# Refining an antibody Fv against ribosomal protein bL17

The target is large ribosomal subunit protein bL17 from Staphylococcus aureus.

Target sequence: MGYRKLGRTSDQRKAMLRDLATSLIISERIETTEARAKEVRSVVEKLITLGKKGDLASRRNAAKTLRNVEILNEDETTQTALQKLFGEIAERYTERQGGYTRILKQGPRRGDGAESVIIELV

Starting Fv, numbered sequentially along each chain: VH: EVQLVQSGAEVKKPGSSVKVSCKASGGSFSDYAFSWVRQAPGQGLEWMGAIAPIIGITNYAQKFQGRVTITADESTSTAYMELSSLRSEDTAVYYCARAEGLFSYLAYWGQGTLVTVSS VL: NFMLTQPHSVSESPGKTVTISCTRSSGNIGNSYVQWYQQRPGSAPTTVIYENSKRPSGVPDRFSGSIDSSSNSASLTISGLKTEDEADYYCQSRVVPLIATVFGGGTKLTVL

The predicted pose of the binder on its target:
Amino acid sequence: MGYRKLGRTSDQRKAMLRDLATSLIISERIETTEARAKEVRSVVEKLITLGKKGDLASRRNAAKTLRNVEILNEDETTQTALQKLFGEIAERYTERQGGYTRILKQGPRRGDGAESVIIELV
Amino acid sequence: EVQLVQSGAEVKKPGSSVKVSCKASGGSFSDYAFSWVRQAPGQGLEWMGAIAPIIGITNYAQKFQGRVTITADESTSTAYMELSSLRSEDTAVYYCARAEGLFSYLAYWGQGTLVTVSS
Amino acid sequence: NFMLTQPHSVSESPGKTVTISCTRSSGNIGNSYVQWYQQRPGSAPTTVIYENSKRPSGVPDRFSGSIDSSSNSASLTISGLKTEDEADYYCQSRVVPLIATVFGGGTKLTVL
């Protein structure tokens, strides 16, 4: 066993991707780095595919990724991120096979130079 | 390793503004969310708002909407909270805190900044 | 949004067990994670429970957390009470909008 990276970098990356995927489902549009956007795109498109299947097994699998959080609807009712995925988001993409997200480049961030992008649901 | 160091105590007059800083060290500043939480003397914790540079959002508690502005300077790893139109009821210790993730607990807390509002 | 209501104070003798409740006013307690913070006089809060029942590293296992959907509440249970456990305890949960949160009113724990 060689030396270990502090904080178990693989586990931290998985936790970050769960947070970003949940945020994208909730907000449908987030600003982040290009590298993160490409990773979260893969995660979110798999989640939407699970939502479209809609069965109990797919719901359980999606729950392994999505955080347990509430969203306020425009009519002041609430739902969870998981309910949003399997409800309105899944319904939106009934006729679409993949390509549920897009990445829009914004240019380098002025502070650290990393490429800034918007990732959104189409 | 992760440290949040806040600016020093302030005494302010009613109607003025205060801006408290929170410098983070020991990690990637832009990867986390930072909350501002205040505590009036003898009272409980009150969430004021948060900024999450990693996803480009800022949100405020309804009570403070219109009076609070939370910003971040990624180049200096510093979060800021500005509270305007100060009243004596705003006398409190103001904490910054970094979340351990966007949807989990506030793992790291600054030392607190006492803001006293008196005439 | 919702409120989290805690008893104002609780007390118990060293070695005994105390439970501090945190009742959610509307919606379902199980729809957002609950965290618990300990605050000693003059200090910033520290986390004792996160995600309903998990402990950060360094928190003794005599601290435990749970939720109860039937009473719409969360509980912090401290067994084997020690005098150093005397502190204020706050529950916390997520509210909308994204990254927003709310604290319970706090509970002062007195150990004898």

Every structure and every change in binding described here is a computer prediction, not a measurement.

1. Light N31S, in CDR-L1, ranks about level with the starting design, which stays in place. The asparagine hydrogen-bonds to target E70 and rests against both E70 and T80, while the shorter serine keeps only the contact with E70. Across the interface, the heavy framework loses a salt bridge to target R109 and picks up contacts with R110 and G111. Either the lost hydrogen bond is worth little or these changes offset one another.

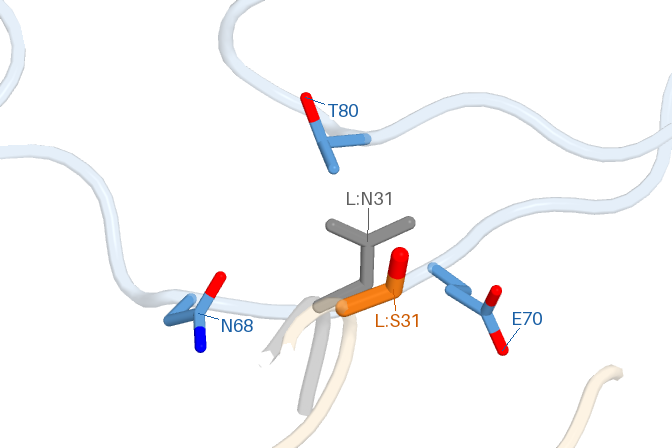
Light N31S beside target N68, E70 and T80, with the old side chain in gray, the new one in orange and target residues in blue. Dashes in these pictures mark polar contacts in a single prediction; the description keeps to bonds found in a majority of the models.

2. Heavy I54T/light V96H ranks lower than the starting design and is dropped. In CDR-H2, heavy I54 nestles against target M16, L20 and R36, all in helices, and makes a backbone hydrogen bond to T32. Threonine trades all of this for a hydrogen bond to R36. In CDR-L3, light V96 touches target I71 and L72, whereas histidine meets I26 and bonds backbone to backbone with E70. Giving up nonpolar packing is a plausible cost at both sites, but the two effects cannot be separated.

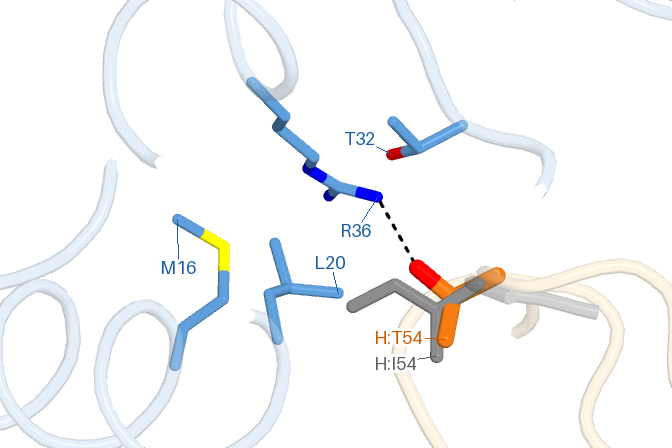
Heavy I54T with target M16, L20, T32 and R36.

3. Heavy I54M/light K54N ranks slightly higher and becomes the best design so far. Methionine, flexible and nonpolar, preserves the isoleucine's contacts with target M16, L20 and R36 and the backbone bond to T32. Light position 54, in CDR-L2, makes no lasting contact as either lysine or asparagine. Nearby, heavy D31 gains a salt bridge to target R8, and heavy I55 loses a backbone bond to target E31. The contacts offer no clear reason for the small gain.

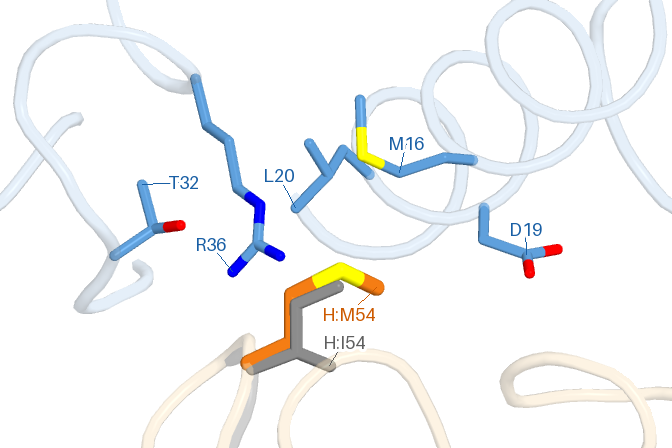
Heavy I54M among target M16, D19, L20, T32 and R36.

4. With heavy L102R/F103Q, the mutant ranks far lower than the best design so far and is discarded. These CDR-H3 neighbors normally lie along a target helix: heavy L102 touches target D19 and makes a backbone hydrogen bond to it, while heavy F103 spreads across target D19, T22, S23, R67 and V69. The mutant cannot be placed reliably on the target, so its contacts are unknown. Swapping two hydrophobic side chains for a charged one and a polar one probably removes an anchor.

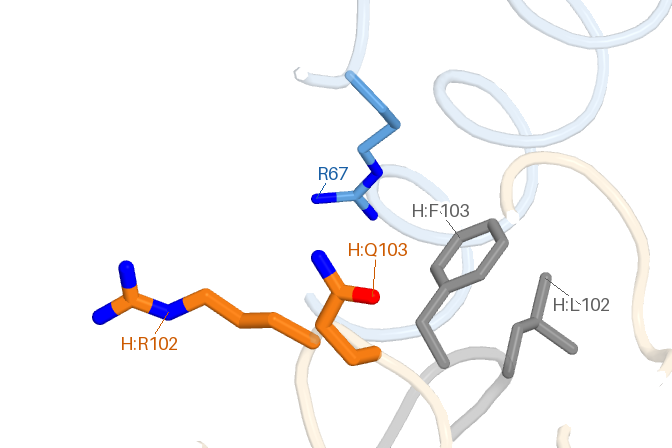
Heavy L102R/F103Q with target R67, the old binder superimposed on the new pose.

5. Light N28E/Y33N, a pair of replacements in CDR-L1, ranks lower and is not kept. Light N28 only grazes target E70, and the glutamate, which shares that residue's negative charge, finds no stable partner. Light Y33 lies against target N68, which the smaller asparagine hardly reaches. Loss of the broad aromatic surface, charge repulsion or both could be responsible. New backbone bonds between CDR-H2 and target E31 do not make up the difference.

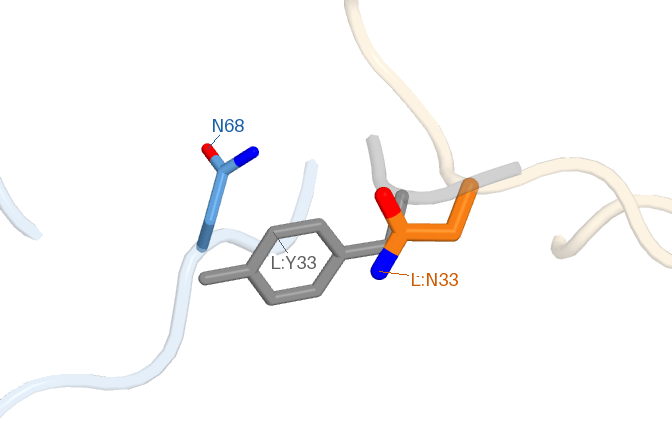
Light Y33N next to target N68.

6. Heavy S28D/light L98I probably ranks lower, so the best design so far stands. In CDR-H1, heavy S28 brushes target R8, and the aspartate brushes R36 instead, without forming a salt bridge. In CDR-L3, light I98 keeps the leucine's contact with target I26 and adds S23. Neither local change looks harmful. Any cost may lie elsewhere, since heavy D31 loses its salt bridge to target R8 and light N31 loses touch with target T80.

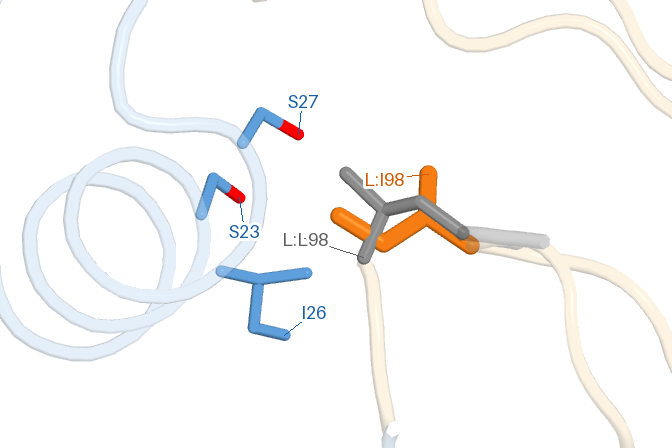
Light L98I with target S23, I26 and S27.

7. Heavy G56N ranks higher and is carried forward. This CDR-H2 glycine has no side chain to offer and scarcely meets target E31, which sits in a strand. Asparagine settles against that glutamate and hydrogen-bonds to it, as an amide is well suited to do. Because this is the only replacement, the gain belongs to it, most likely through the new contact. It comes even though heavy I55 lets go of target S23 and light N31 loses its hydrogen bond to target E70.

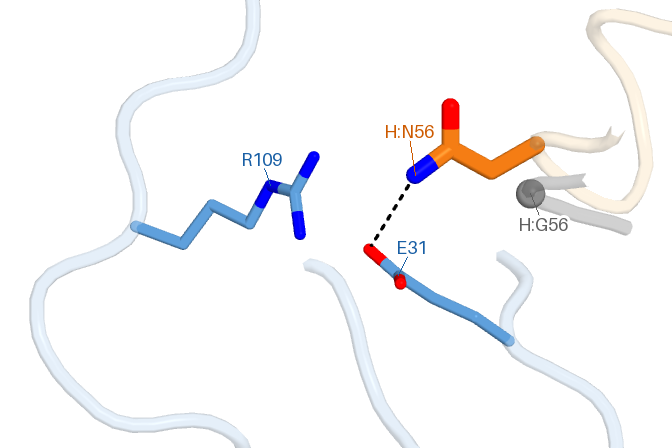
Heavy G56N with target E31 and R109.

8. Heavy S28T/N56H leaves the ranking essentially unchanged and is not adopted. Like the asparagine, heavy H56 leans on target E31 and hydrogen-bonds to it, in this case to its backbone. Heavy S28 sits against target R8 in the best design so far, and threonine only skims it. The result suggests that heavy position 56 accepts more than one polar side chain capable of bonding to target E31.

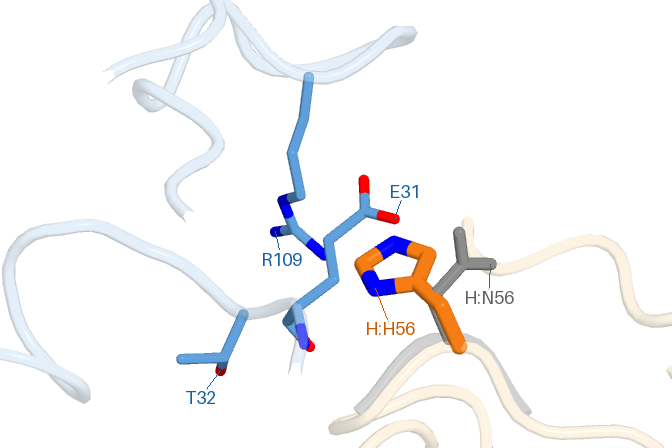
Heavy N56H near target E31, T32 and R109.

9. The heavy M54Y/L102N mutant ranks far lower and is set aside. Beforehand, heavy M54 fits against target M16, L20 and R36, and heavy L102 covers target D19. Afterward, no trustworthy arrangement of the complex emerges. Tyrosine may be too bulky for the first site, or asparagine too polar for the second, and this pairing cannot tell us which matters more.

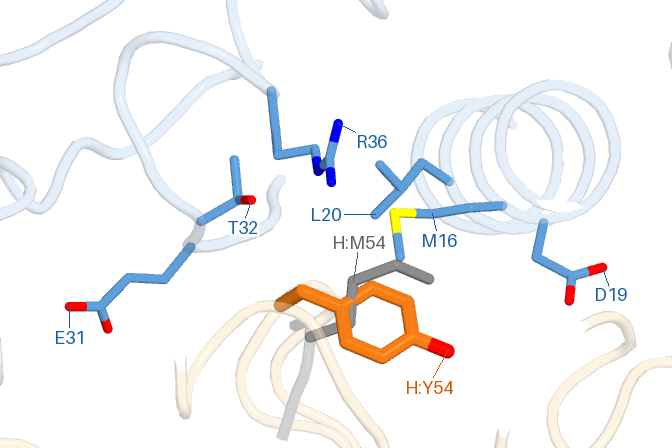
Heavy M54Y with target M16, D19, L20, E31, T32 and R36.

10. Heavy M54L/light V96D ranks higher, and both replacements join the best design so far. Leucine retains the methionine's contacts with target M16, L20 and R36, along with the backbone bond to T32. Light D96 stays against target L72 but gives up the valine's contact with I71. Around them, light N31 regains its hydrogen bond to target E70, light R94 bonds to that residue's backbone, and heavy I55 returns to target S23, while heavy D31 loses its salt bridge to target R36. The gain may reflect better seating of the neighboring residues, though neither replacement can claim it alone.

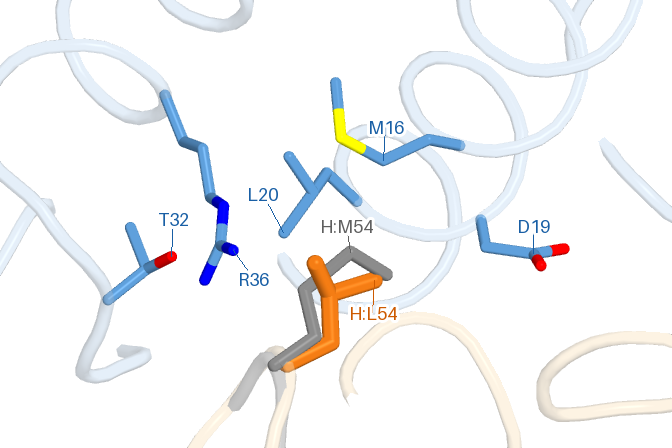
Heavy M54L among target M16, D19, L20, T32 and R36.

11. Heavy S30W/L54D ranks far lower and goes no further. In CDR-H1, heavy S30 hydrogen-bonds to target R36, whereas tryptophan lies against R109. Heavy D54 forms salt bridges with target R36 and R109 and a hydrogen bond to T32, but it abandons the leucine's contacts with M16 and L20. New charge pairs seem a poor substitute for covering that hydrophobic patch, although the tryptophan may share the blame.

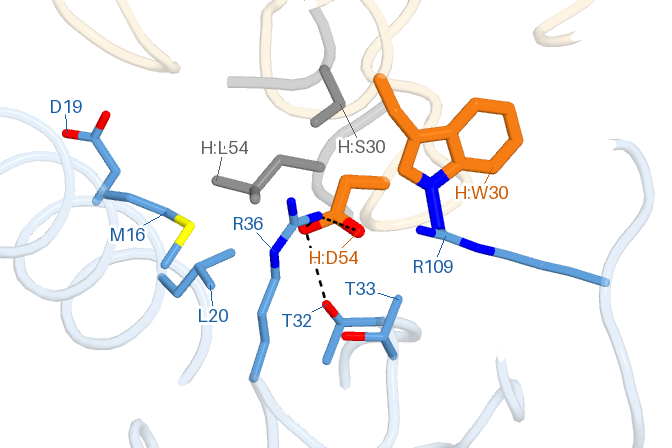
Heavy S30W/L54D with target M16, D19, L20, T32, T33, R36 and R109.

12. On its own, heavy F103I ranks far lower, so the phenylalanine stays. Its ring spans target D19, T22, S23, I26, R67 and V69. Isoleucine still reaches D19, T22 and R67 and adds a backbone bond to D19, but it misses the rest. The binder also shifts on the target, and heavy L54 loses contact with target L20. Being hydrophobic is not enough here: the site appears to need the reach and flat face of the ring.

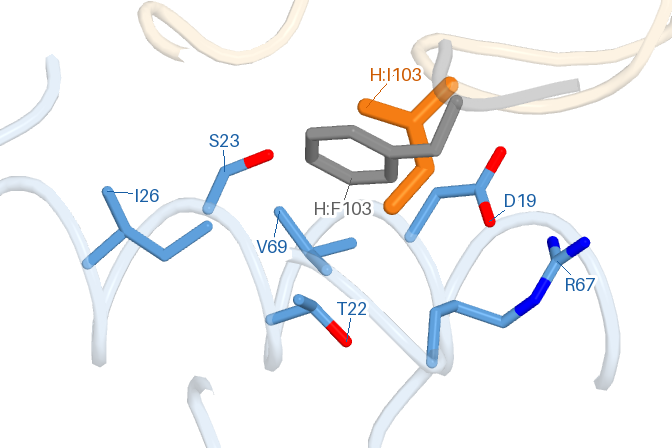
Heavy F103I with target D19, T22, S23, I26, R67 and V69.

13. Combining heavy L54F with light D96V gives a mutant that ranks far lower, and neither replacement is kept. Heavy F54 holds on to target L20 and the backbone bond to T32 but loses M16 and R36. Light V96 touches target E70 and I71 in addition to the aspartate's partner, L72. Since valine occupies this position in the earlier best designs, suspicion falls mainly on the phenylalanine, whose rigid ring may fit poorly where leucine, methionine and isoleucine all sit comfortably.

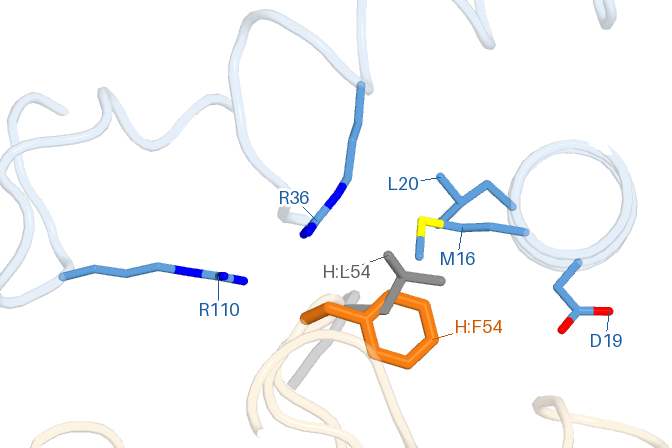
Heavy L54F with target M16, D19, L20, R36 and R110.

14. Heavy D31Y/L102K ranks far lower, leaving the best design so far unchanged. Heavy D31, in CDR-H1, pairs with the positive charge of target R8 and touches M16, while heavy L102 rests on target D19. The mutant's placement is too uncertain to read contacts from. Tyrosine cannot form the salt bridge, and lysine removes a hydrophobic side chain from CDR-H3, so either could contribute. Every mutant with a polar or charged residue at heavy position 102 fails in this way, though each also carries a second replacement.

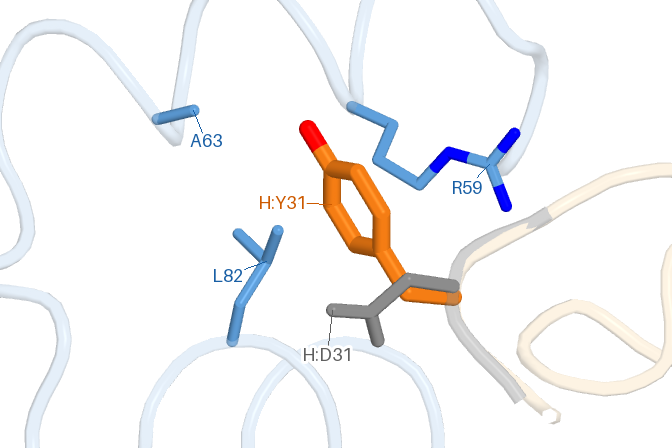
Heavy D31Y with target R59, A63 and L82, the old binder superimposed on the new pose.

The best design overall is mutant 10, which carries heavy I54L/G56N and light K54N/V96D. It ranks far higher than the starting design, and its interface is predicted with confidence.

Final Fv: VH: EVQLVQSGAEVKKPGSSVKVSCKASGGSFSDYAFSWVRQAPGQGLEWMGAIAPLINITNYAQKFQGRVTITADESTSTAYMELSSLRSEDTAVYYCARAEGLFSYLAYWGQGTLVTVSS VL: NFMLTQPHSVSESPGKTVTISCTRSSGNIGNSYVQWYQQRPGSAPTTVIYENSNRPSGVPDRFSGSIDSSSNSASLTISGLKTEDEADYYCQSRVDPLIATVFGGGTKLTVL

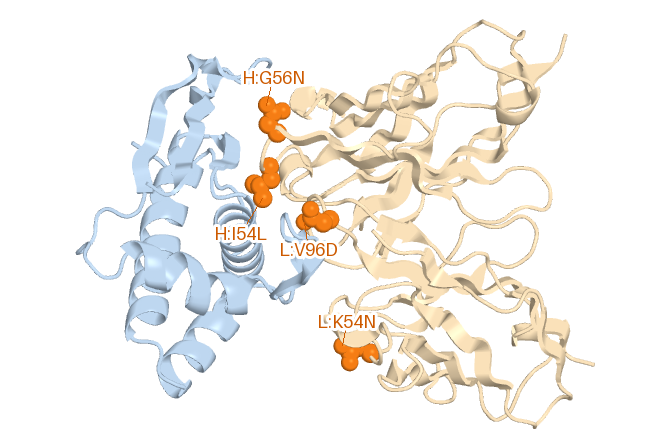
The whole final complex, with the target in pale blue, the binder in pale orange and side chains that differ from the start as orange spheres.

Against bL17, the predictions favor a binder that covers the target's helices with hydrophobic side chains of a particular shape. Heavy position 103 does best with phenylalanine, reaching from target D19 and I26 across to R67 and V69. Heavy position 54 suits a medium-sized, nonaromatic hydrophobic residue against target M16, L20 and R36, with leucine in the top design. Heavy L102 is also worth keeping beside target D19.

Around that core, the predictions favor well-placed polar partners, most clearly asparagine at heavy position 56 for target E31. The top design also sets heavy D31 against target R8, light Y33 against target N68, and light R24, N31 and R94 around target E70. Light D96 sits beside target L72, though its own contribution is unresolved.

The clearest thing to avoid is losing the ring at heavy position 103. With the caution that the evidence comes from paired replacements, the predictions also disfavor small polar, acidic or aromatic residues at heavy position 54, and polar or positive ones at heavy position 102. A nearby opposite charge on the target looks like a poor reason to give up hydrophobic packing.